The surface that this antibody Fv covered on DNA-binding protein G5P consisted mostly of loops, with neighboring strands at its edge. At its center lay a stretch rich in glycine and proline, offering exposed backbone for hydrogen bonds and rings to pack against.

Target sequence: MSVKVTVLKNEIDERGGSFKNDAGDNVEYTTRKQKAKLETGGFAYPFDVRLDKGQPGYPEGEYELDIESMLQVNKGVASLSKFTVLRPLHKAAPRAATP

Starting design: VH: QVQLVQSGAEVKKPGASVKVSCKASGYTFTRAAIHWVRQAPGQGLEWVGWIMPINGVTFYAQKFRGRVTMTRDTSISTAYMELSRLRSDDTAVYYCARIDYSSDTGNFDYWGRGTLVTVSS VL: QAVLTQPPSVSGAPGQRVTISCTGSSSNNVNGKYVHWYQQLPGTAPKLLIYGNNNRPSGVPDRFSGSKSGTSASLAITGLQAEDEADYYCQSQAKSNNAPVFGGGTQLTVL

Folding the sequences together gives this model.
């Protein structure tokens, strides 16, 4: 049974700010999210796709939640990464990116 | 040290397809998107698209949609770009480039040396 | 595909200062977006010169600097040297879909 995630907007909601350090450099911090919908068990939920550094924003469209890629194990304890990983739907047809 | 090693030059006829490879080393391949950028002789840089190596998700410039396919093989840290239905104005050097995931500003910090694709009858 | 506007060419004598502009449009507005600069020596791949408007990667001489104001960005090269003769490209992102957008390129000639 798959968990479907629909990315609703190309737009990345980037939150954070900048400040000047004592040397006068701009120092920035960011959180990068895309609005999505998560569907499982016949229900739909608002969902934020949180992007890690180096990940581009997902094109709008339908994906599966890639739970296996999000799994982390530390000292025998399994948890999920806070950064969302999606994968193409389980269809044979190729998926072209949408602008 | 980071390297992107591209496959060799190709000569093709119009209507054929070409597949260019880009083998990454010196970093964790799945950490950063790979972009493809081309440059026709005497002209500027033109973005073709990207692939996210961790999951295979792609995004193509509208000009190339329907003709370009980007793939990767994570077991050999290699990205591929295939361009089909070639025409003479596809003659260009095709570069792969890595997104800089340390600065997260959208720059390309490492580039392959390029692959010349020549399309002529 | 949208292109940022750069002068096609600039020139300068050794030791002089030159600047290269990079101007966006409504669809490729550099205001609120980072601008990066690349140097392309003849017959070679582009090399990152400046990122995030004004940051130099390790190994880039401090005579290269970047700035951004409003809808325009600028690359400055001081103490011009013969090896600086190259093509220079700016790069930013499209507003609508975050796709990379390059400038048309500037050919720098050292006199």
């Amino acid at each position: 049974m798959s968990v479907k995630v629909t990315v609703l907007k190309n737009e990345i909601d980037e939150r954070g700010g900048s400040f000047k350090n004592d040397a006068g450099d701009n120092v920035e911090y960011t959180t990068r999210k895309q609005k999505a919908k998560l569907e499982t068990g016949g229900f739909a939920y608002p969902f934020d796709v949180r992007l890690d550094k180096g990940q581009p924003g997902y094109p709008e469209g339908e994906y599966e939640l890639d739970i296996e890629s999000m799994l982390q194990v530390n000292k025998g304890v399994a948890s999920l990464s806070k950064f969302t990983v999606l994968r193409p739907l389980h269809k044979a047809a190729p998926r072209a990116a949408t602008p | 040290q980071v390297q992107l090693v591209q496959s060799g030059a190709e000569v093709k006829k119009p209507g054929a397809s070409v597949k260019v490879s880009c083998k990454a080393s010196g970093y964790t391949f799945t950490r950063a998107a790979i972009h493809w950028v081309r440059q026709a002789p005497g002209q500027g840089l033109e973005w073709v698209g990207w692939i996210m190596p961790i999951n295979g998700v792609t995004f193509y410039a509208q000009k190339f949609r329907g003709r370009v396919t980007m793939t990767r093989d994570t077991s050999i840290s290699t990205a591929y770009m295939e361009l089909s239905r070639l025409r003479s104005d596809d003659t260009a050097v095709y570069y792969c480039a890595r997104i800089d995931y340390s600065s997260d500003t959208g720059n390309f910090d490492y580039w392959g040396r390029g692959t010349l694709v020549t399309v002529s009858s | 595909q949208a292109v940022l506007t750069q002068p096609p060419s600039v020139s300068g004598a050794p030791g002089q200062r030159v600047t290269i502009s990079c101007t966006g449009s409504s669809s490729n507005n550099v205001n609120g977006k980072y601008v990066h600069w690349y140097q392309q020596l003849p017959g070679t791949a582009p090399k990152l010169l400046i990122y995030g408007n004004n940051n130099r990667p390790s190994g880039v001489p401090d005579r290269f600097s970047g700035s951004k104001s409003g809808t325009s960005a600028s690359l400055a090269i001081t103490g011009l040297q013969a090896e600086d003769e190259a093509d220079y490209y700016c790069q930013s992102q499209a507003k609508s879909n975050n796709a990379p957008v390059f400038g048309g390129g500037t050919q720098l000639t050292v006199l």

All structures and changes in binding described here came from a computational model, and none was measured at the bench. Numbering runs sequentially along each chain, without an antibody scheme. Binder residues are marked heavy or light, and all others belong to the target.

The first variant changed heavy Tyr101 to Trp in CDR-H3, where the tyrosine only grazed target Lys53 and Gly54. Under this substitution, predicted binding was worse, and the starting design remained the baseline. The tryptophan rested against Lys53, and heavy Arg31 gained a salt bridge to Asp52, so the contacts did not explain the decline.

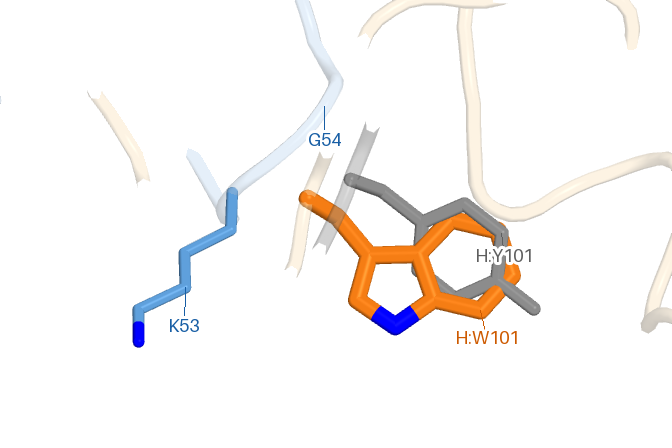
Heavy Tyr101 to Trp beside Lys53 and Gly54, with the old side chain gray, the new one orange and target residues blue. Throughout, dashed lines are the polar contacts of just the one model drawn; a bond that most other predictions lack is treated as absent in the text.

The next variant combined heavy Ala32 to Ser in CDR-H1 with heavy Met52 to Phe in CDR-H2. The alanine had brushed target Gly54, while the methionine lay against Pro56 and Tyr58. After both substitutions, the computed affinity was about the same, and neither was kept. The serine still brushed Gly54, and the phenylalanine met Gln55 and Pro56. The binder shifted, and heavy Ala33 lost its backbone hydrogen bond to Gly54, a loss the new packing may have offset.

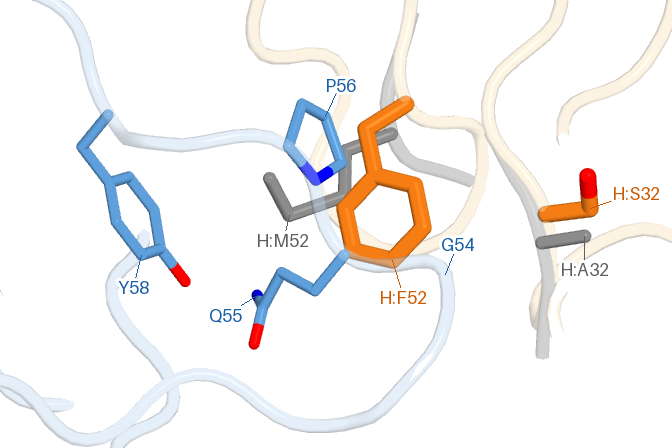
Heavy Met52 to Phe and heavy Ala32 to Ser, with target Gly54, Gln55, Pro56 and Tyr58.

Heavy Met52 to Gln, again over Pro56 and Tyr58, came with heavy Ser102 to Gln, at a CDR-H3 position just reaching Lys53. There was reason to expect that the pair made binding much weaker, and it was dropped. The model could no longer place the binder reliably. A polar amide may have suited those rings poorly, but neither substitution was tested alone.

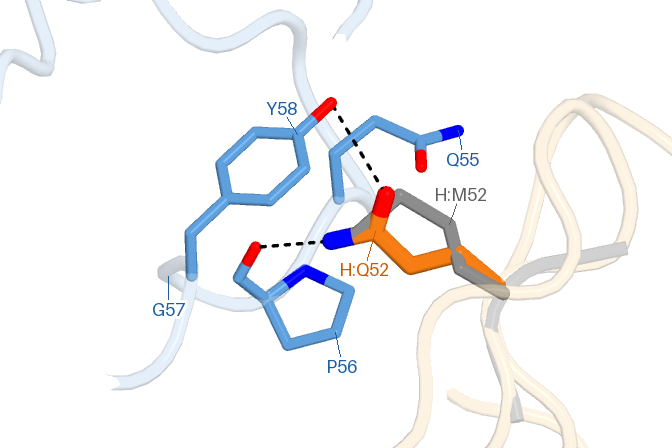
Heavy Met52 to Gln, with target residues Gln55 through Tyr58.

Heavy Thr58 to Pro in CDR-H2 was paired with heavy Ile99 to Thr in CDR-H3. The original threonine had skimmed target Pro59, and the isoleucine had pressed against Gly54. Per the model, this pair probably lowered affinity sharply, so the baseline stood. No dependable complex emerged from which to read contacts.

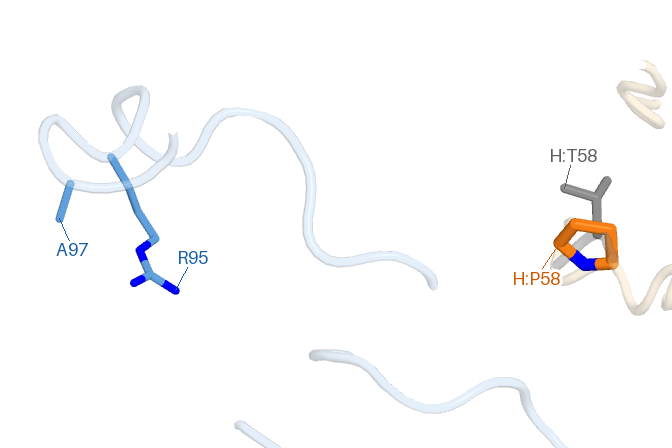
Heavy Thr58 to Pro, with target Arg95 and Ala97.

Heavy Ile99 to Thr was then made alone, at the same contact with Gly54. Under this substitution, modelled binding was better, and the variant became the baseline. The threonine kept that contact, while light Asn98 gained a hydrogen bond to the backbone of Asn10. A smaller, polar side chain may have sat more comfortably beside exposed backbone. The result also implicated heavy Pro58 in the preceding decline, perhaps because proline restricts backbone shape and cannot donate a hydrogen bond.

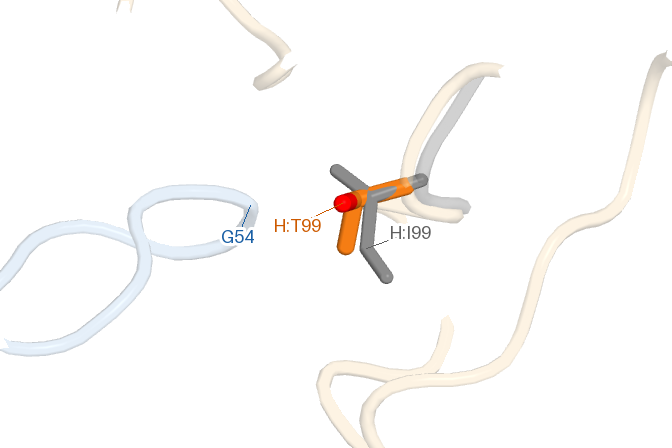
Heavy Ile99 to Thr, with target Gly54.

Light Asn54 to Ser altered a CDR-L2 residue with no consistent target contact. After the substitution, predicted affinity was essentially unchanged, and the asparagine stayed. The serine did not engage the target either, which probably explained the indifference.

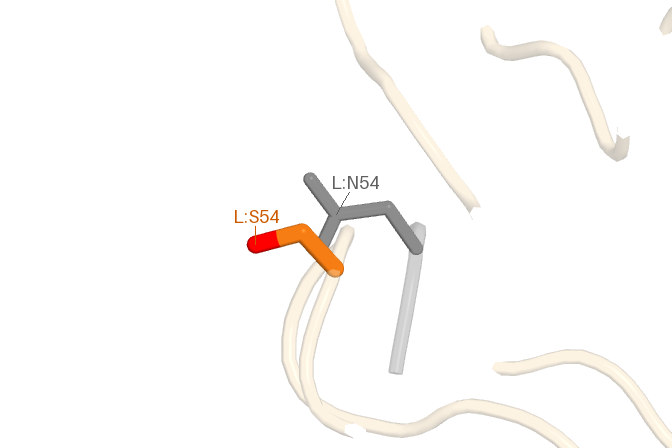
Light Asn54 to Ser, with no target residue near enough to draw.

Heavy Arg31 to Asn changed a CDR-H1 residue whose backbone hydrogen-bonded to target Gln55. There was reason to expect far weaker binding, and the arginine was retained. The variant had no reliable placement on the target. A backbone bond alone did not explain this, although the arginine may have supported the loop's shape or complemented nearby Asp52.

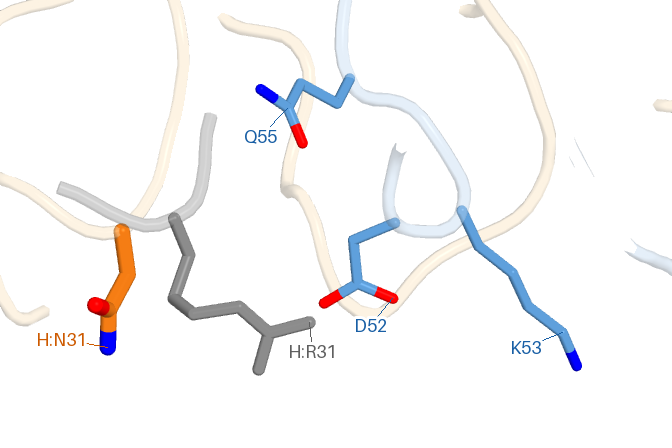
Heavy Arg31 to Asn, with target Asp52, Lys53 and Gln55.

Heavy Met52 to Tyr revisited the side chain covering Pro56 and Tyr58. Per the model, it probably made little difference to affinity, and it was not adopted. Like phenylalanine, the tyrosine lay against Gln55 and Pro56. Heavy Arg31 lost its bond to Gln55 and heavy Asn55 its packing against Leu86, so the ring appeared to trade one set of contacts for another.

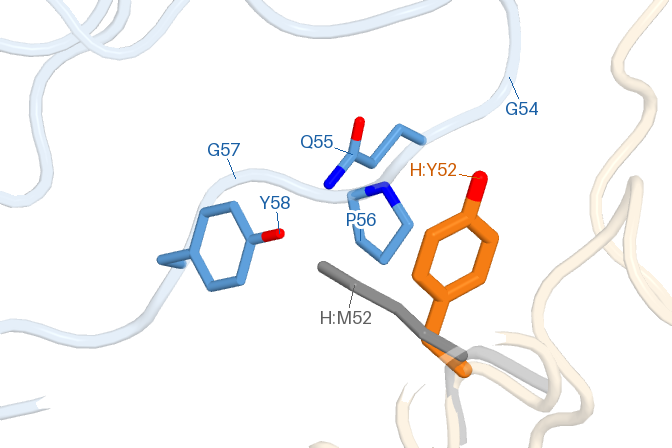
Heavy Met52 to Tyr, with target residues Gly54 through Tyr58.

In CDR-L3, light Gln93 to Arg accompanied light Asn98 to Asp. The glutamine had no stable partner on the target, and the asparagine bonded to the backbone of Asn10. After these substitutions, computed affinity was higher, and both entered the baseline. The aspartate formed a salt bridge with Arg32, touched Ile12 and hydrogen-bonded to the backbone of Gly57, while the new arginine made no lasting contact. Light Ser96 gained a backbone bond with Glu11. Heavy Asp104 exchanged its bonds to Arg32 and Gly54 for contact with Thr30, and heavy Asn55 stopped packing against Leu86. The new charge pair was a plausible cause, but the two substitutions were not separated.

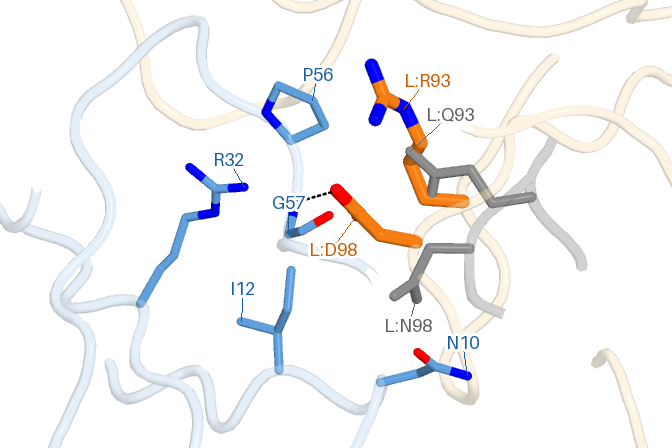
Light Asn98 to Asp and light Gln93 to Arg, with target Asn10, Ile12, Arg32, Pro56 and Gly57.

Heavy Met52 to Ser shortened the side chain lying on Pro56 and Tyr58. There was reason to expect weaker binding, so methionine remained. The serine touched Pro56 and hydrogen-bonded to Gln55. Heavy Asp104 returned from Thr30 to Arg32, and light Asp98 lost its bond to Gly57. Since the aromatic replacements had given up Tyr58 without evident penalty, the likelier problem was lost nonpolar bulk.

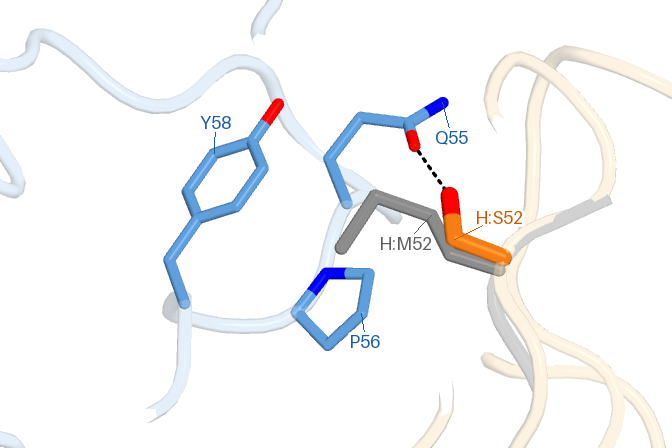
Heavy Met52 to Ser, with target Gln55, Pro56 and Tyr58.

Heavy Phe59 to Tyr added a hydroxyl to a CDR-H2 ring that contacted target Pro59 and Pro99. Per the model, this probably left affinity about where it was, and the baseline held. The tyrosine kept only Pro59, suggesting that either ring could supply the packing that mattered.

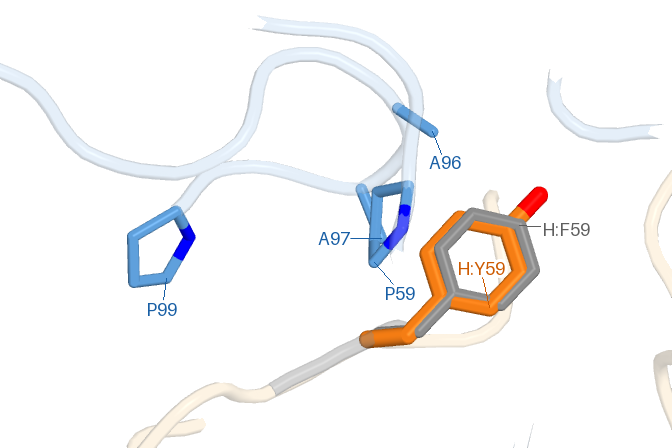
Heavy Phe59 to Tyr, with target Pro59, Ala96, Ala97 and Pro99.

Heavy Arg31 to Asn returned alongside heavy Asp100 to Gln in CDR-H3. In this baseline the arginine only skirted Lys53, Gly54 and Gln55, and the aspartate grazed Gly54. Under the pair, predicted binding was far worse, and both were discarded. The model found no convincing arrangement of the complex. The asparagine had already done as much alone, so the glutamine's effect remained unknown.

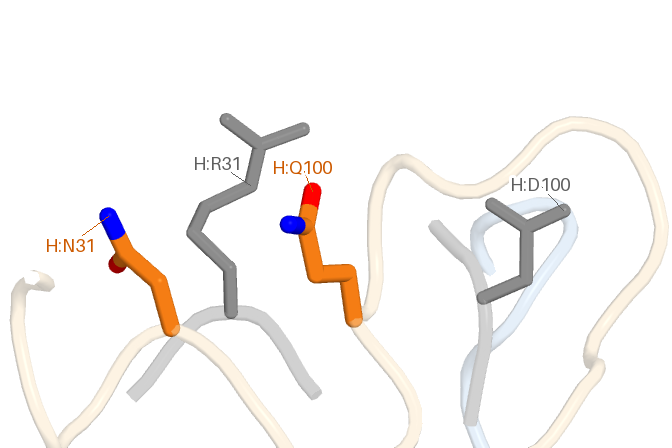
Heavy Arg31 to Asn and heavy Asp100 to Gln, with no target residue close enough to show.

Light Ala94 to Gly removed a methyl group from a CDR-L3 residue with no regular target contact. After this substitution, modelled affinity was higher, and it was carried forward. The glycine made no steady contact itself, but light Arg93 now lay against Arg32, and heavy Asp104 left Thr30 to regain its salt bridge with Arg32. Heavy Trp50 traded Pro59 for Gly57, and heavy Val57 lost Tyr63. Glycine's backbone freedom may have let its neighbors settle more favorably.

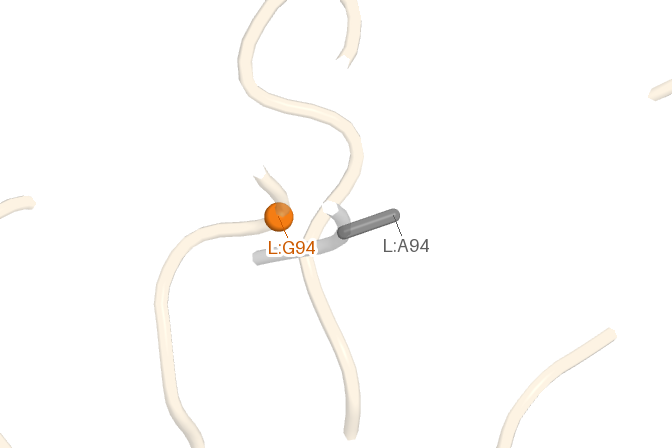
Light Ala94 to Gly, with no target residue within drawing range.

Light Arg93 to Leu replaced a side chain that by now formed a salt bridge with target Glu14 and lay against Arg32 despite their like charges. There was reason to expect much weaker binding, and the arginine stayed. The leucine found no stable contact, and the backbone bonds from light Lys95 to Ile12 and light Asn97 to Asn10 disappeared. The arginine's reach and charge had probably helped anchor the loop.

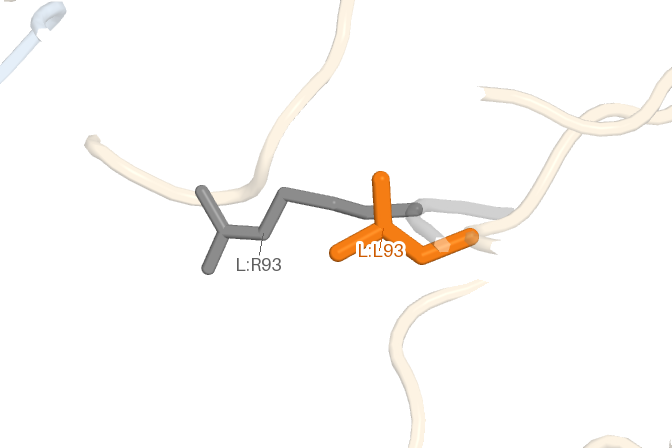
Light Arg93 to Leu, with the old binder overlaid on the new pose and no target residue near enough to draw.

Light Ser96 to Tyr enlarged a CDR-L3 residue that lightly touched Asn10. Per the model, this probably did not appreciably alter affinity, and it was not kept. The ring lay against Asn10 and Glu11, and light Asn97 gained a hydrogen bond to Asn10. Covering these polar residues may have cost as much in lost hydration as it returned.

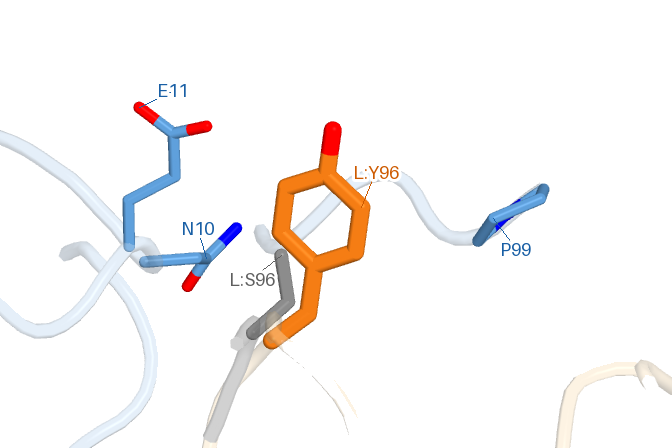
Light Ser96 to Tyr, with target Asn10, Glu11 and Pro99.

The best design overall carried heavy Ile99 to Thr, light Gln93 to Arg, light Ala94 to Gly and light Asn98 to Asp. It was predicted to bind far better than the start, with a confidently modelled interface.

Final design: VH: QVQLVQSGAEVKKPGASVKVSCKASGYTFTRAAIHWVRQAPGQGLEWVGWIMPINGVTFYAQKFRGRVTMTRDTSISTAYMELSRLRSDDTAVYYCARTDYSSDTGNFDYWGRGTLVTVSS VL: QAVLTQPPSVSGAPGQRVTISCTGSSSNNVNGKYVHWYQQLPGTAPKLLIYGNNNRPSGVPDRFSGSKSGTSASLAITGLQAEDEADYYCQSRGKSNDAPVFGGGTQLTVL

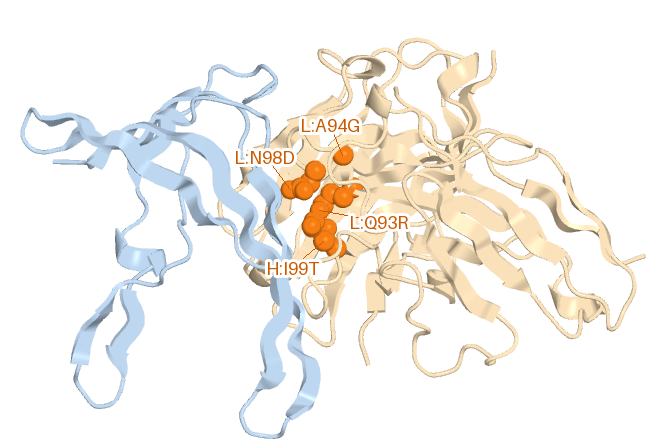
The whole final complex, with the target pale blue, the binder pale orange and side chains differing from the start as orange spheres.

The predictions favored a heavy chain fitted around the target loop from Lys53 to Pro59. That meant a bulky, largely nonpolar side chain at heavy 52, an aromatic ring at heavy 59, threonine over isoleucine at heavy 99, and arginine retained at heavy 31. Heavy Ala33, heavy Trp50, heavy Asn55 and heavy Val57 added hydrogen bonds or packing, although they were never varied. In the light chain, the predictions favored arginine at light 93 facing Glu14, flexible glycine at light 94, and aspartate at light 98 joining heavy Asp104 around Arg32. They disfavored asparagine at heavy 31, serine at heavy 52, tryptophan at heavy 101, leucine at light 93 and, by inference, proline at heavy 58.